# A nanobody against a carrier domain from Acidobacteriaceae

The surface covered by this nanobody was a largely helical face, where small and hydrophobic side chains lay among charged ones, with loops along its border. It belonged to a carrier domain-containing protein from Acidobacteriaceae, and the sequence used may be just one domain of that protein.

The target: MGLDTVEIILRTEETFAIDLPDSDCAQVRTVGDLYRLVLEKLSLPYQPATETEAIPTAHNRSRLRTVTPFDFTTPDVWLTLKALIIDQLQVKDSEVHEQATFIHDLGCD

The starting nanobody: EVQLVESGGGLVQAGGSLRLSCVASGITSSVKFMAWYRQPPGNERDWVATIVEETIAYADSVKGRFTVSRDNAKNTLYLQMNSLEPEDTATYYCWDLLKQIWGQGTLVTVSS

Computed backbone of the complex, before any changes:
């Protein structure tokens, strides 16, 4: 793993208060791999990132849900992880999606 | 030190509109990776919307009524709230995703 990849893993562990040992990270090649691993560690259901980023199309007064910053939801995990990757790698937001590879698509060393 | 200060809250009638502001200050302040939360009286904080660079996501309860925008020159995040209803009554907070800090909040009261 290169320096950027190590730093992304460390910041992910700190941000989500989870443990990501080398054995779990060995199969992480894409942003989506890391996203699913974080969801697994937090016991959160998977949701495609494209659903989180979908443009609103309906006026909706659904009942309010209670969320705290330390009780992440699946959309929170995706958006926070995306922010970490953009900040660390200085890539464009459009380059960060589940199929993006850290090495080839995002230039991670 | 980075600080977040919300403003623009107040009393509004149902169906009305308000625009909230969140000003980020500090040496390395930025409004690139921000969220809005709200805390209804007697309840816990609920997610409203998040902006990551140009990507914006909204809670289902506010989609189509609330719009996030920002002015990078002023380090200010905005929440435009339209078609307000009594259920939108809450203290609204901004949150910095990376620095993990809260603002102090601004109260919005929507009357019937």
């Amino acid at each position: 793993m290169g320096l950027d990849t190590v730093e992304i893993i460390l910041r992910t562990e700190e941000t989500f208060a989870i443990d990501l040992p080398d054995s779990d990270c060995a199969q992480v090649r894409t942003v989506g791999d890391l996203y699913r691993l974080v969801l697994e560690k937090l016991s959160l259901p998977y949701q495609p990132a494209t659903e989180t980023e979908a443009i609103p199309t309906a006026h909706n007064r659904s009942r309010l849900r209670t969320v705290t910053p330390f009780d992440f939801t699946t959309p929170d995990v995706w958006l926070t992880l995306k922010a970490l990757i953009i900040d660390q790698l200085q890539v464009k937001d459009s380059e960060v999606h589940e199929q993006a590879t850290f090495i080839h698509d995002l230039g991670c060393d | 030190e980075v600080q977040l200060v919300e403003s623009g809250g107040g009393l509004v009638q149902a169906g009305g509109s308000l625009r909230l502001s969140c000003v980020a200050s500090g040496i390395t302040s930025s409004v690139k990776f921000m969220a809005w939360y709200r805390q209804p009286p007697g309840n816990e904080r609920d997610w409203v919307a998040t902006i990551v660079e140009e990507t914006i996501a909204y809670a289902d309860s506010v989609k189509g009524r609330f719009t996030v925008s920002r002015d990078n020159a002023k380090n200010t995040l905005y929440l435009q709230m339209n078609s307000l209803e009594p259920e939108d009554t809450a203290t609204y907070y901004c949150w910095d995703l990376l620095k993990q800090i809260w603002g102090q909040g601004t109260l919005v009261t929507v009357s019937s």

All structures here were modeled, so every effect on binding is a prediction, not a measurement. Residues are numbered sequentially along each chain, without an antibody numbering scheme. Each mutant was made from the current lead, the best design up to that point, and compared with it.

## The helical face and its rim

We began in CDR1 with F33L, which was predicted to destabilize the complex. The nanobody's F33 had rested against the target's A83 and I86, and with leucine the model found no convincing pose. A broad ring may cover that hydrophobic patch better than a smaller, branched side chain.

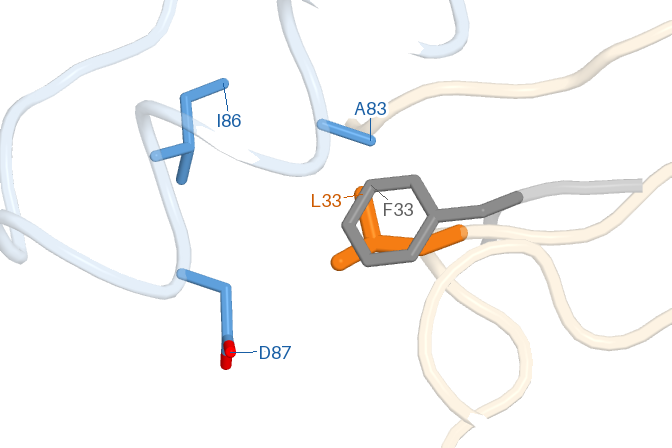
F33L near the target's A83, I86 and D87, with the old side chain in gray, the new one in orange and target residues in blue. These views use one predicted model apiece and draw its polar contacts as dashes; the text goes by what most predictions agree on, which may be fewer bonds.

T55L, in CDR2, made the nanobody much less likely to bind, by the model. Threonine had touched the target's E53 and hydrogen-bonded to its D93 through both side chain and backbone. Leucine has no hydroxyl to offer these acidic neighbors, which may be why the mutant could not be placed reliably.

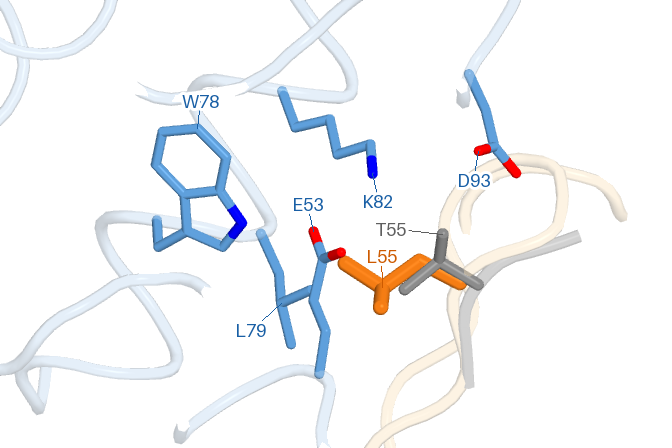
T55L laid onto the earlier design's pose, near the target's E53, K82 and D93.

In CDR3, L97Y was predicted to destabilize the complex severely. Leucine had leaned on the target's T80, while the tyrosine mutant had no dependable pose. Perhaps the longer, rigid ring did not fit against the helix. The starting design remained the current lead.

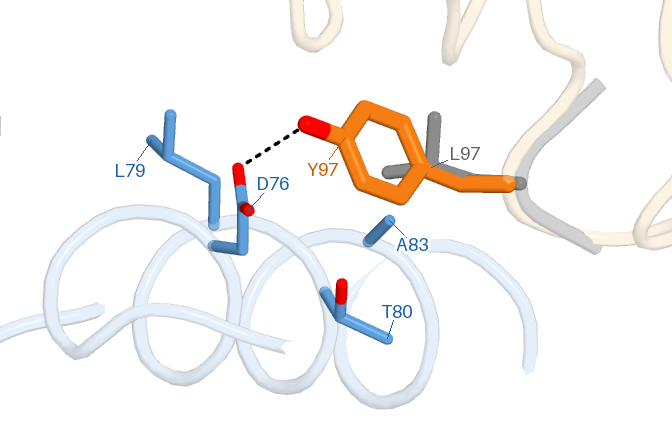
L97Y with the target's D76, L79, T80 and A83.

## CDR2, from D93 to P56

The nanobody's E53D was predicted to stabilize the complex. Glutamate had lain against the target's I86 and D93. Aspartate gave up I86, stayed against D93 and formed a hydrogen bond to its backbone. The nanobody's F33 also gained contact with the target's D87, and its E54 with D93.

Notice that this left a negative charge close to the target's negative D93. The shorter side chain probably positioned its carboxylate well enough for the hydrogen bond to outweigh that repulsion. This mutant became the current lead.

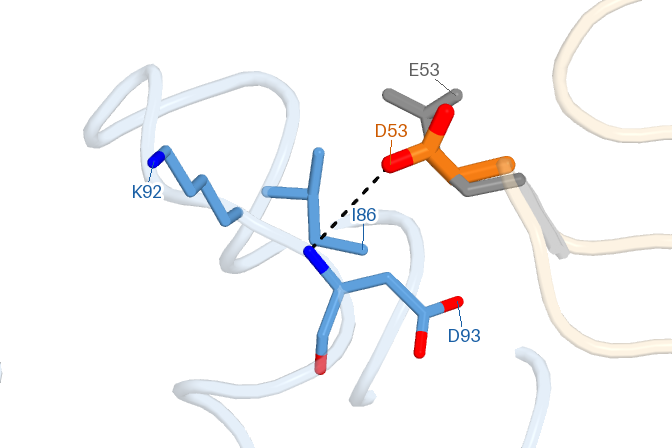
The nanobody's E53D beside the target's I86, K92 and D93.

With A57V added, the nanobody was more likely to bind, by the model. Alanine had only grazed the target's T52, whereas valine settled against its P56. A slightly larger hydrophobic group suits a proline ring, and that seems to have outweighed a lost contact between the nanobody's W95 and the target's P69. The current lead now carried E53D+A57V.

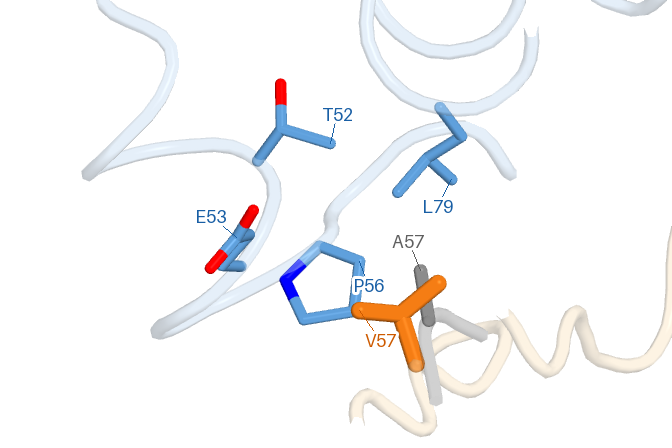
A57V among the target's T52, E53, P56 and L79.

## CDR3 over the helix

L98Y left the nanobody far less likely to bind, by the model. Leucine had fitted against the target's A83, L84 and D87, and no trustworthy pose emerged with tyrosine. I would infer that this shallow patch suited a compact aliphatic group better than a long ring with a polar tip.

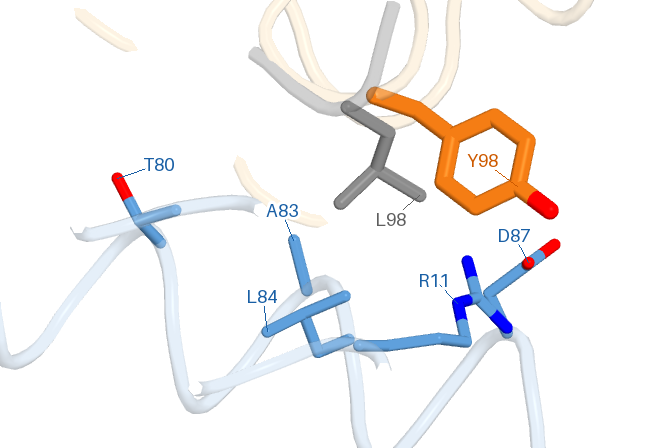
L98Y laid onto the earlier design's pose, near the target's R11, A83, L84 and D87.

L97Y, tried again on the current lead, was predicted to be strongly destabilizing. Here leucine touched the target's L79. Tyrosine reached both L79 and T80, and the nanobody shifted, bringing its Q100 against the target's T15.

But look at CDR2. Its V52 left the target's A83, its E54 lost a backbone hydrogen bond to the target's D93, and its T55 left the target's E53. Making room for the ring apparently cost more than the extra contact returned.

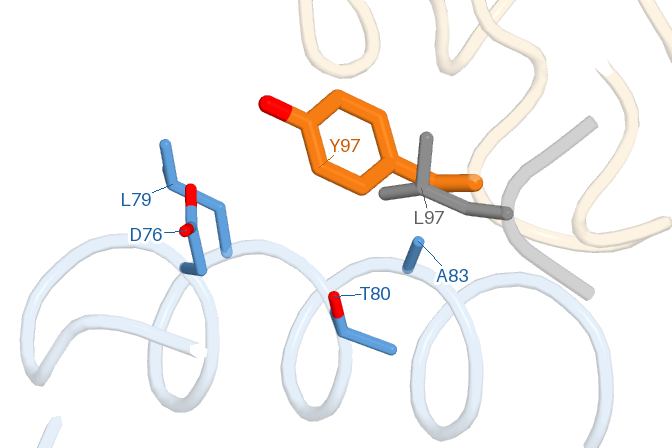
L97Y on the E53D+A57V design, with the target's D76, L79, T80 and A83.

## Around I86 and D93

For E54K, the prediction was a large destabilization of the complex. The nanobody's E54 had lain against the target's D93 and hydrogen-bonded to it through the backbone. You might expect lysine to welcome a nearby aspartate, yet the model could not settle on a pose. The contacts do not explain this, though the target's neighboring K92 might have opposed a positive charge.

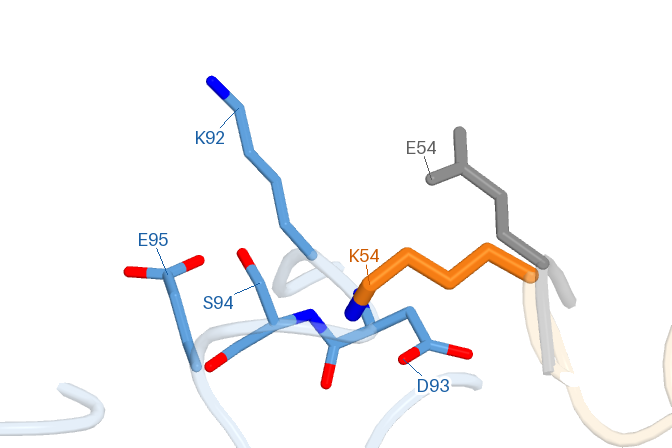
E54K laid onto the earlier design's pose, beside the target's K92, D93, S94 and E95.

V52I added only a methylene group, and the model judged the mutant much less likely to bind. The nanobody's valine had nestled among the target's L79, K82 and A83. Isoleucine kept L79 and A83 but lost K82, and the pose moved. The nanobody's E54 lost its backbone hydrogen bond to D93, while its T55 lost both contact with the target's E53 and a hydrogen bond it had been making to K82. The site appeared to have no room to spare.

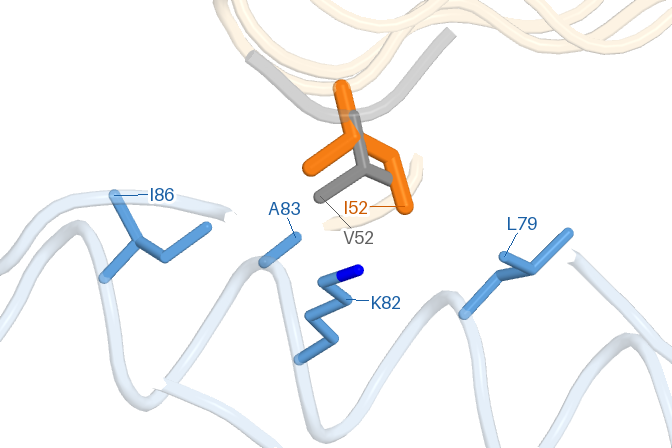
V52I against the target's L79, K82, A83 and I86.

Back in CDR1, F33W was predicted to destabilize the complex greatly. Phenylalanine by now covered the target's A83, I86 and D87, and tryptophan yielded no credible pose. With leucine also disfavored, the patch seemed to call for the size and shape of a single ring.

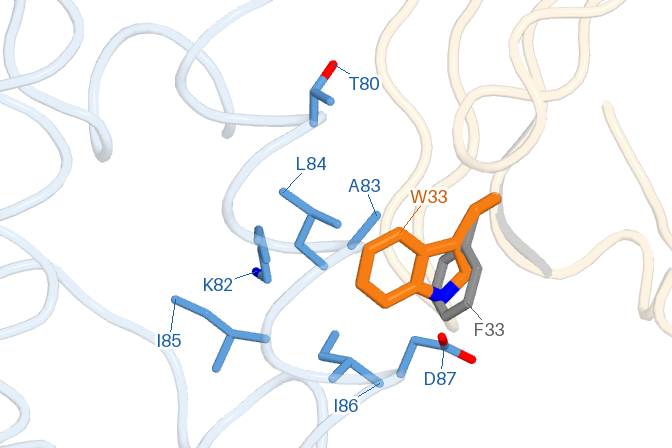
F33W laid onto the earlier design's pose, along the target's residues T80 and K82 through D87.

T55N made binding less likely, by the model. The nanobody's threonine had touched the target's E53 and hydrogen-bonded to K82 and D93, but asparagine merely rested against D93. The nanobody's D53 also drew away from D93, and its E54 lost the backbone hydrogen bond there. Polarity alone did not seem enough to hold this loop in place.

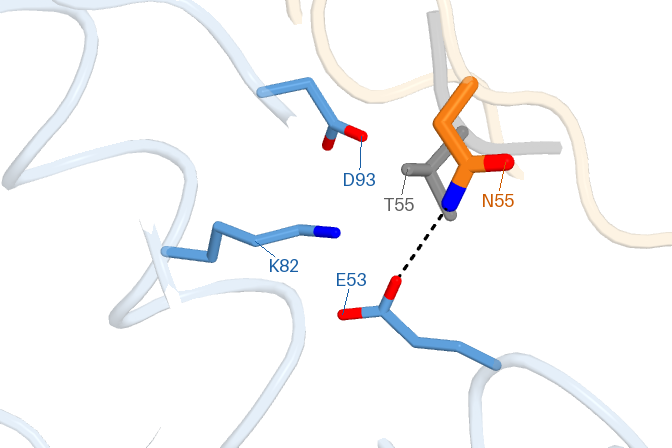
T55N with the target's E53, K82 and D93.

T55S, a more conservative change, was predicted to destabilize the complex sharply. Serine kept a hydrogen bond to the target's D93, but lost the contacts with its E53 and K82, and the backbone bonds from nanobody positions 54 and 55 to D93 disappeared. Threonine's methyl group may have helped orient both hydroxyl and backbone. The contacts do not tell us why serine fared worse than asparagine.

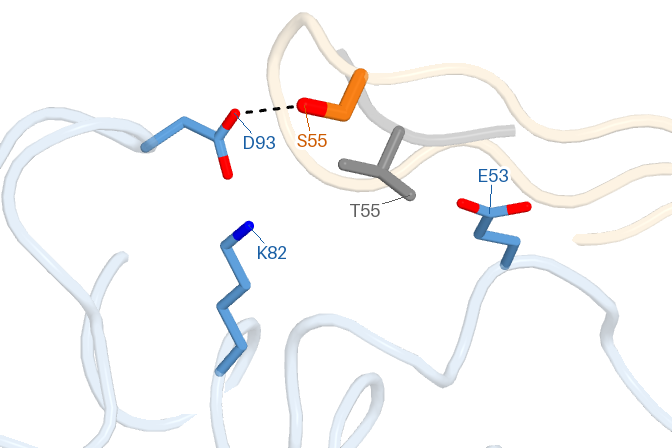
T55S with the target's E53, K82 and D93.

## Contacts at T15, D93 and L79

The CDR3 mutant Q100Y was far less likely to bind, by the model. Glutamine had hydrogen-bonded to the backbone of the target's T15. Tyrosine kept that bond, added a hydrogen bond to the T15 side chain and packed against it. However, the nanobody moved, its W102 meeting the target's P69 and its T55 leaving the target's E53. As with tyrosine at position 97, a local gain may have disturbed the fit elsewhere.

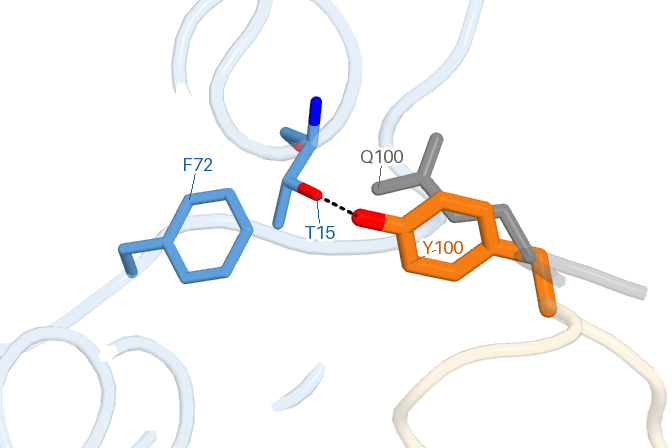
Q100Y near the target's T15 and F72.

Changing the nanobody's D53 to alanine, D53A, was predicted to be heavily destabilizing. It removed the like charge beside the target's D93, but also the group that hydrogen-bonded to the D93 backbone, and the pose became uncertain. Together with E53D, this suggested that the well-placed bond mattered more than the repulsion.

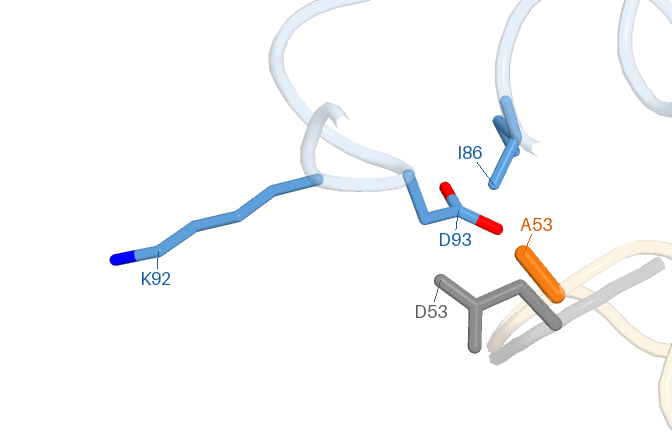
D53A laid onto the earlier design's pose, beside the target's I86, K92 and D93.

By the model, T50L made the nanobody much less likely to bind. This CDR2 threonine had sat against the target's L79, so leucine might seem a natural partner. No reliable pose was found, perhaps because the larger side chain crowded an existing contact.

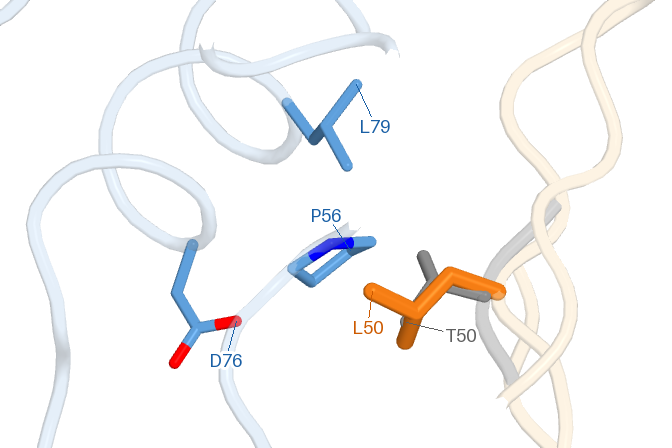
T50L near the target's P56, D76 and L79.

L97W was also predicted to destabilize the complex by a wide margin. The nanobody's leucine had met the target's L79 from the CDR3 side, and with tryptophan the model had little confidence in any placement. Like both tyrosine mutants here, it pointed to limited room for an aromatic ring.

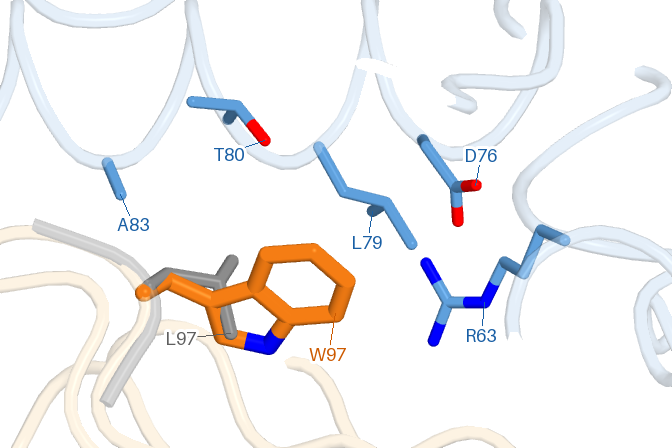
L97W among the target's R63, D76, L79, T80 and A83.

## The P56 loop, the helix and D93

Y58I, in CDR2, left the nanobody about as likely to bind as before, by the model. Tyrosine and isoleucine alike only brushed the target's P56, so this side chain probably contributed little to the interface. The change was not carried forward.

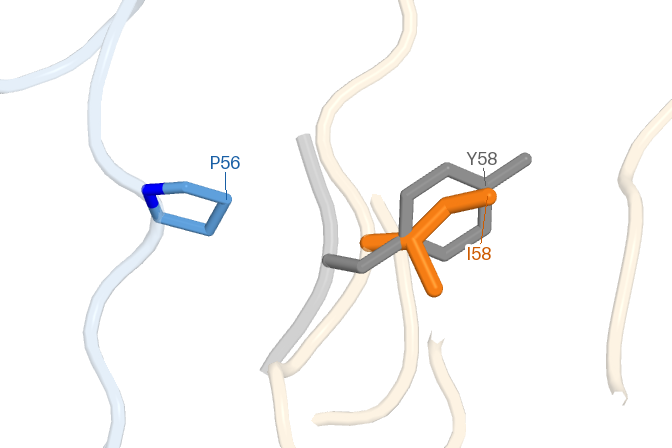
Y58I near the target's P56.

F33L, repeated on the current lead, was predicted to destabilize the complex markedly. The contacts of the nanobody's ring with the target's A83, I86 and D87 again gave way to an uncertain pose. The penalty was larger than in the starting design, possibly because the ring now had more contact to lose.

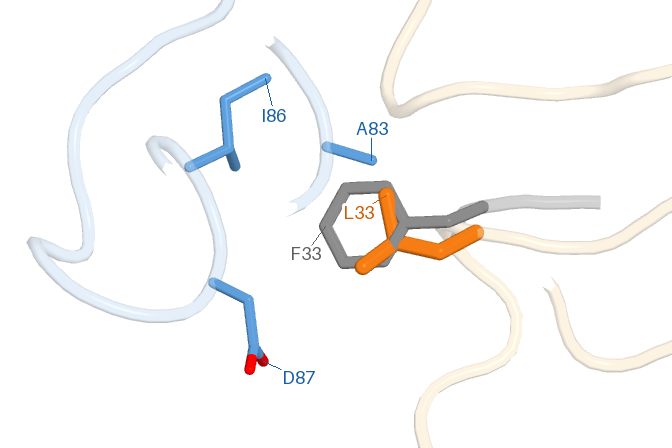
F33L on the E53D+A57V design, with the target's A83, I86 and D87.

With E54Y, the nanobody was much less likely to bind, by the model. Glutamate had packed and made a backbone hydrogen bond at the target's D93, and the mutant had no convincing pose. Tyrosine, like lysine, could in principle make that same bond, so the contacts leave the result unexplained. Both changes may have unsettled the loop's shape.

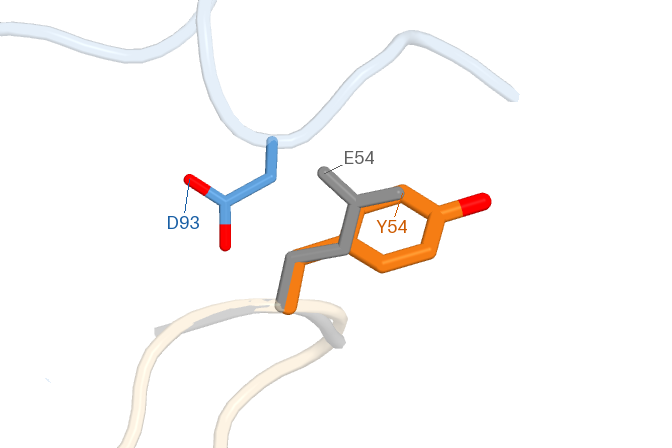
E54Y laid onto the earlier design's pose, beside the target's D93.

## The whole interface

The best design overall was E53D+A57V. By the model, it was far more likely to bind than the starting nanobody, and its interface was predicted with confidence.

Its sequence: EVQLVESGGGLVQAGGSLRLSCVASGITSSVKFMAWYRQPPGNERDWVATIVDETIVYADSVKGRFTVSRDNAKNTLYLQMNSLEPEDTATYYCWDLLKQIWGQGTLVTVSS

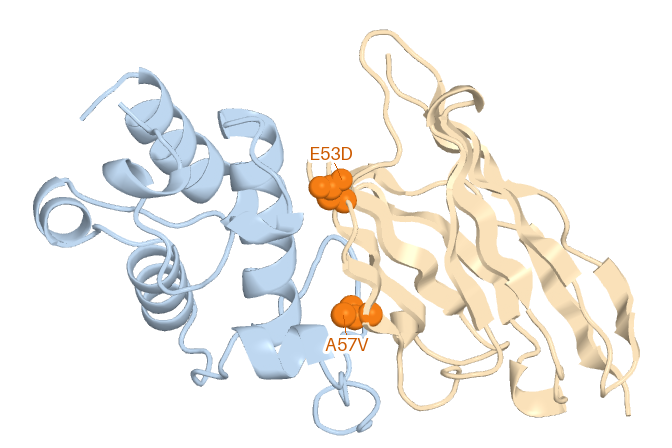
The whole final complex, with the target in pale blue, the nanobody in pale orange and the changed side chains, E53D+A57V, as orange spheres.

So what did this target want from a binder? Along the helix from the target's L79 to D87, the predictions favored closely fitted side chains. The nanobody's F33 covered A83, I86 and D87, its small T50 and V52 met L79, and its L97 and L98 lay on L79 and the A83 patch, respectively.

Around the target's D93, they favored precise hydrogen bonding: a short aspartate at nanobody position 53, glutamate retained at 54, and threonine at 55 linking D93 with K82. At the edges, they preferred valine at 57 against the target's P56 and glutamine at 100 by its T15, while position 58 tolerated isoleucine. The nanobody's Y37, W47 and W95 also met the target's loops, at P56, A58, R65 and F70, but were never varied.

The predictions argued against added bulk over the helix, against shrinking the ring at position 33, and against replacing the acidic residues near D93 on charge alone. Extra local contacts were not favored when they came with a shifted pose and a loosened CDR2.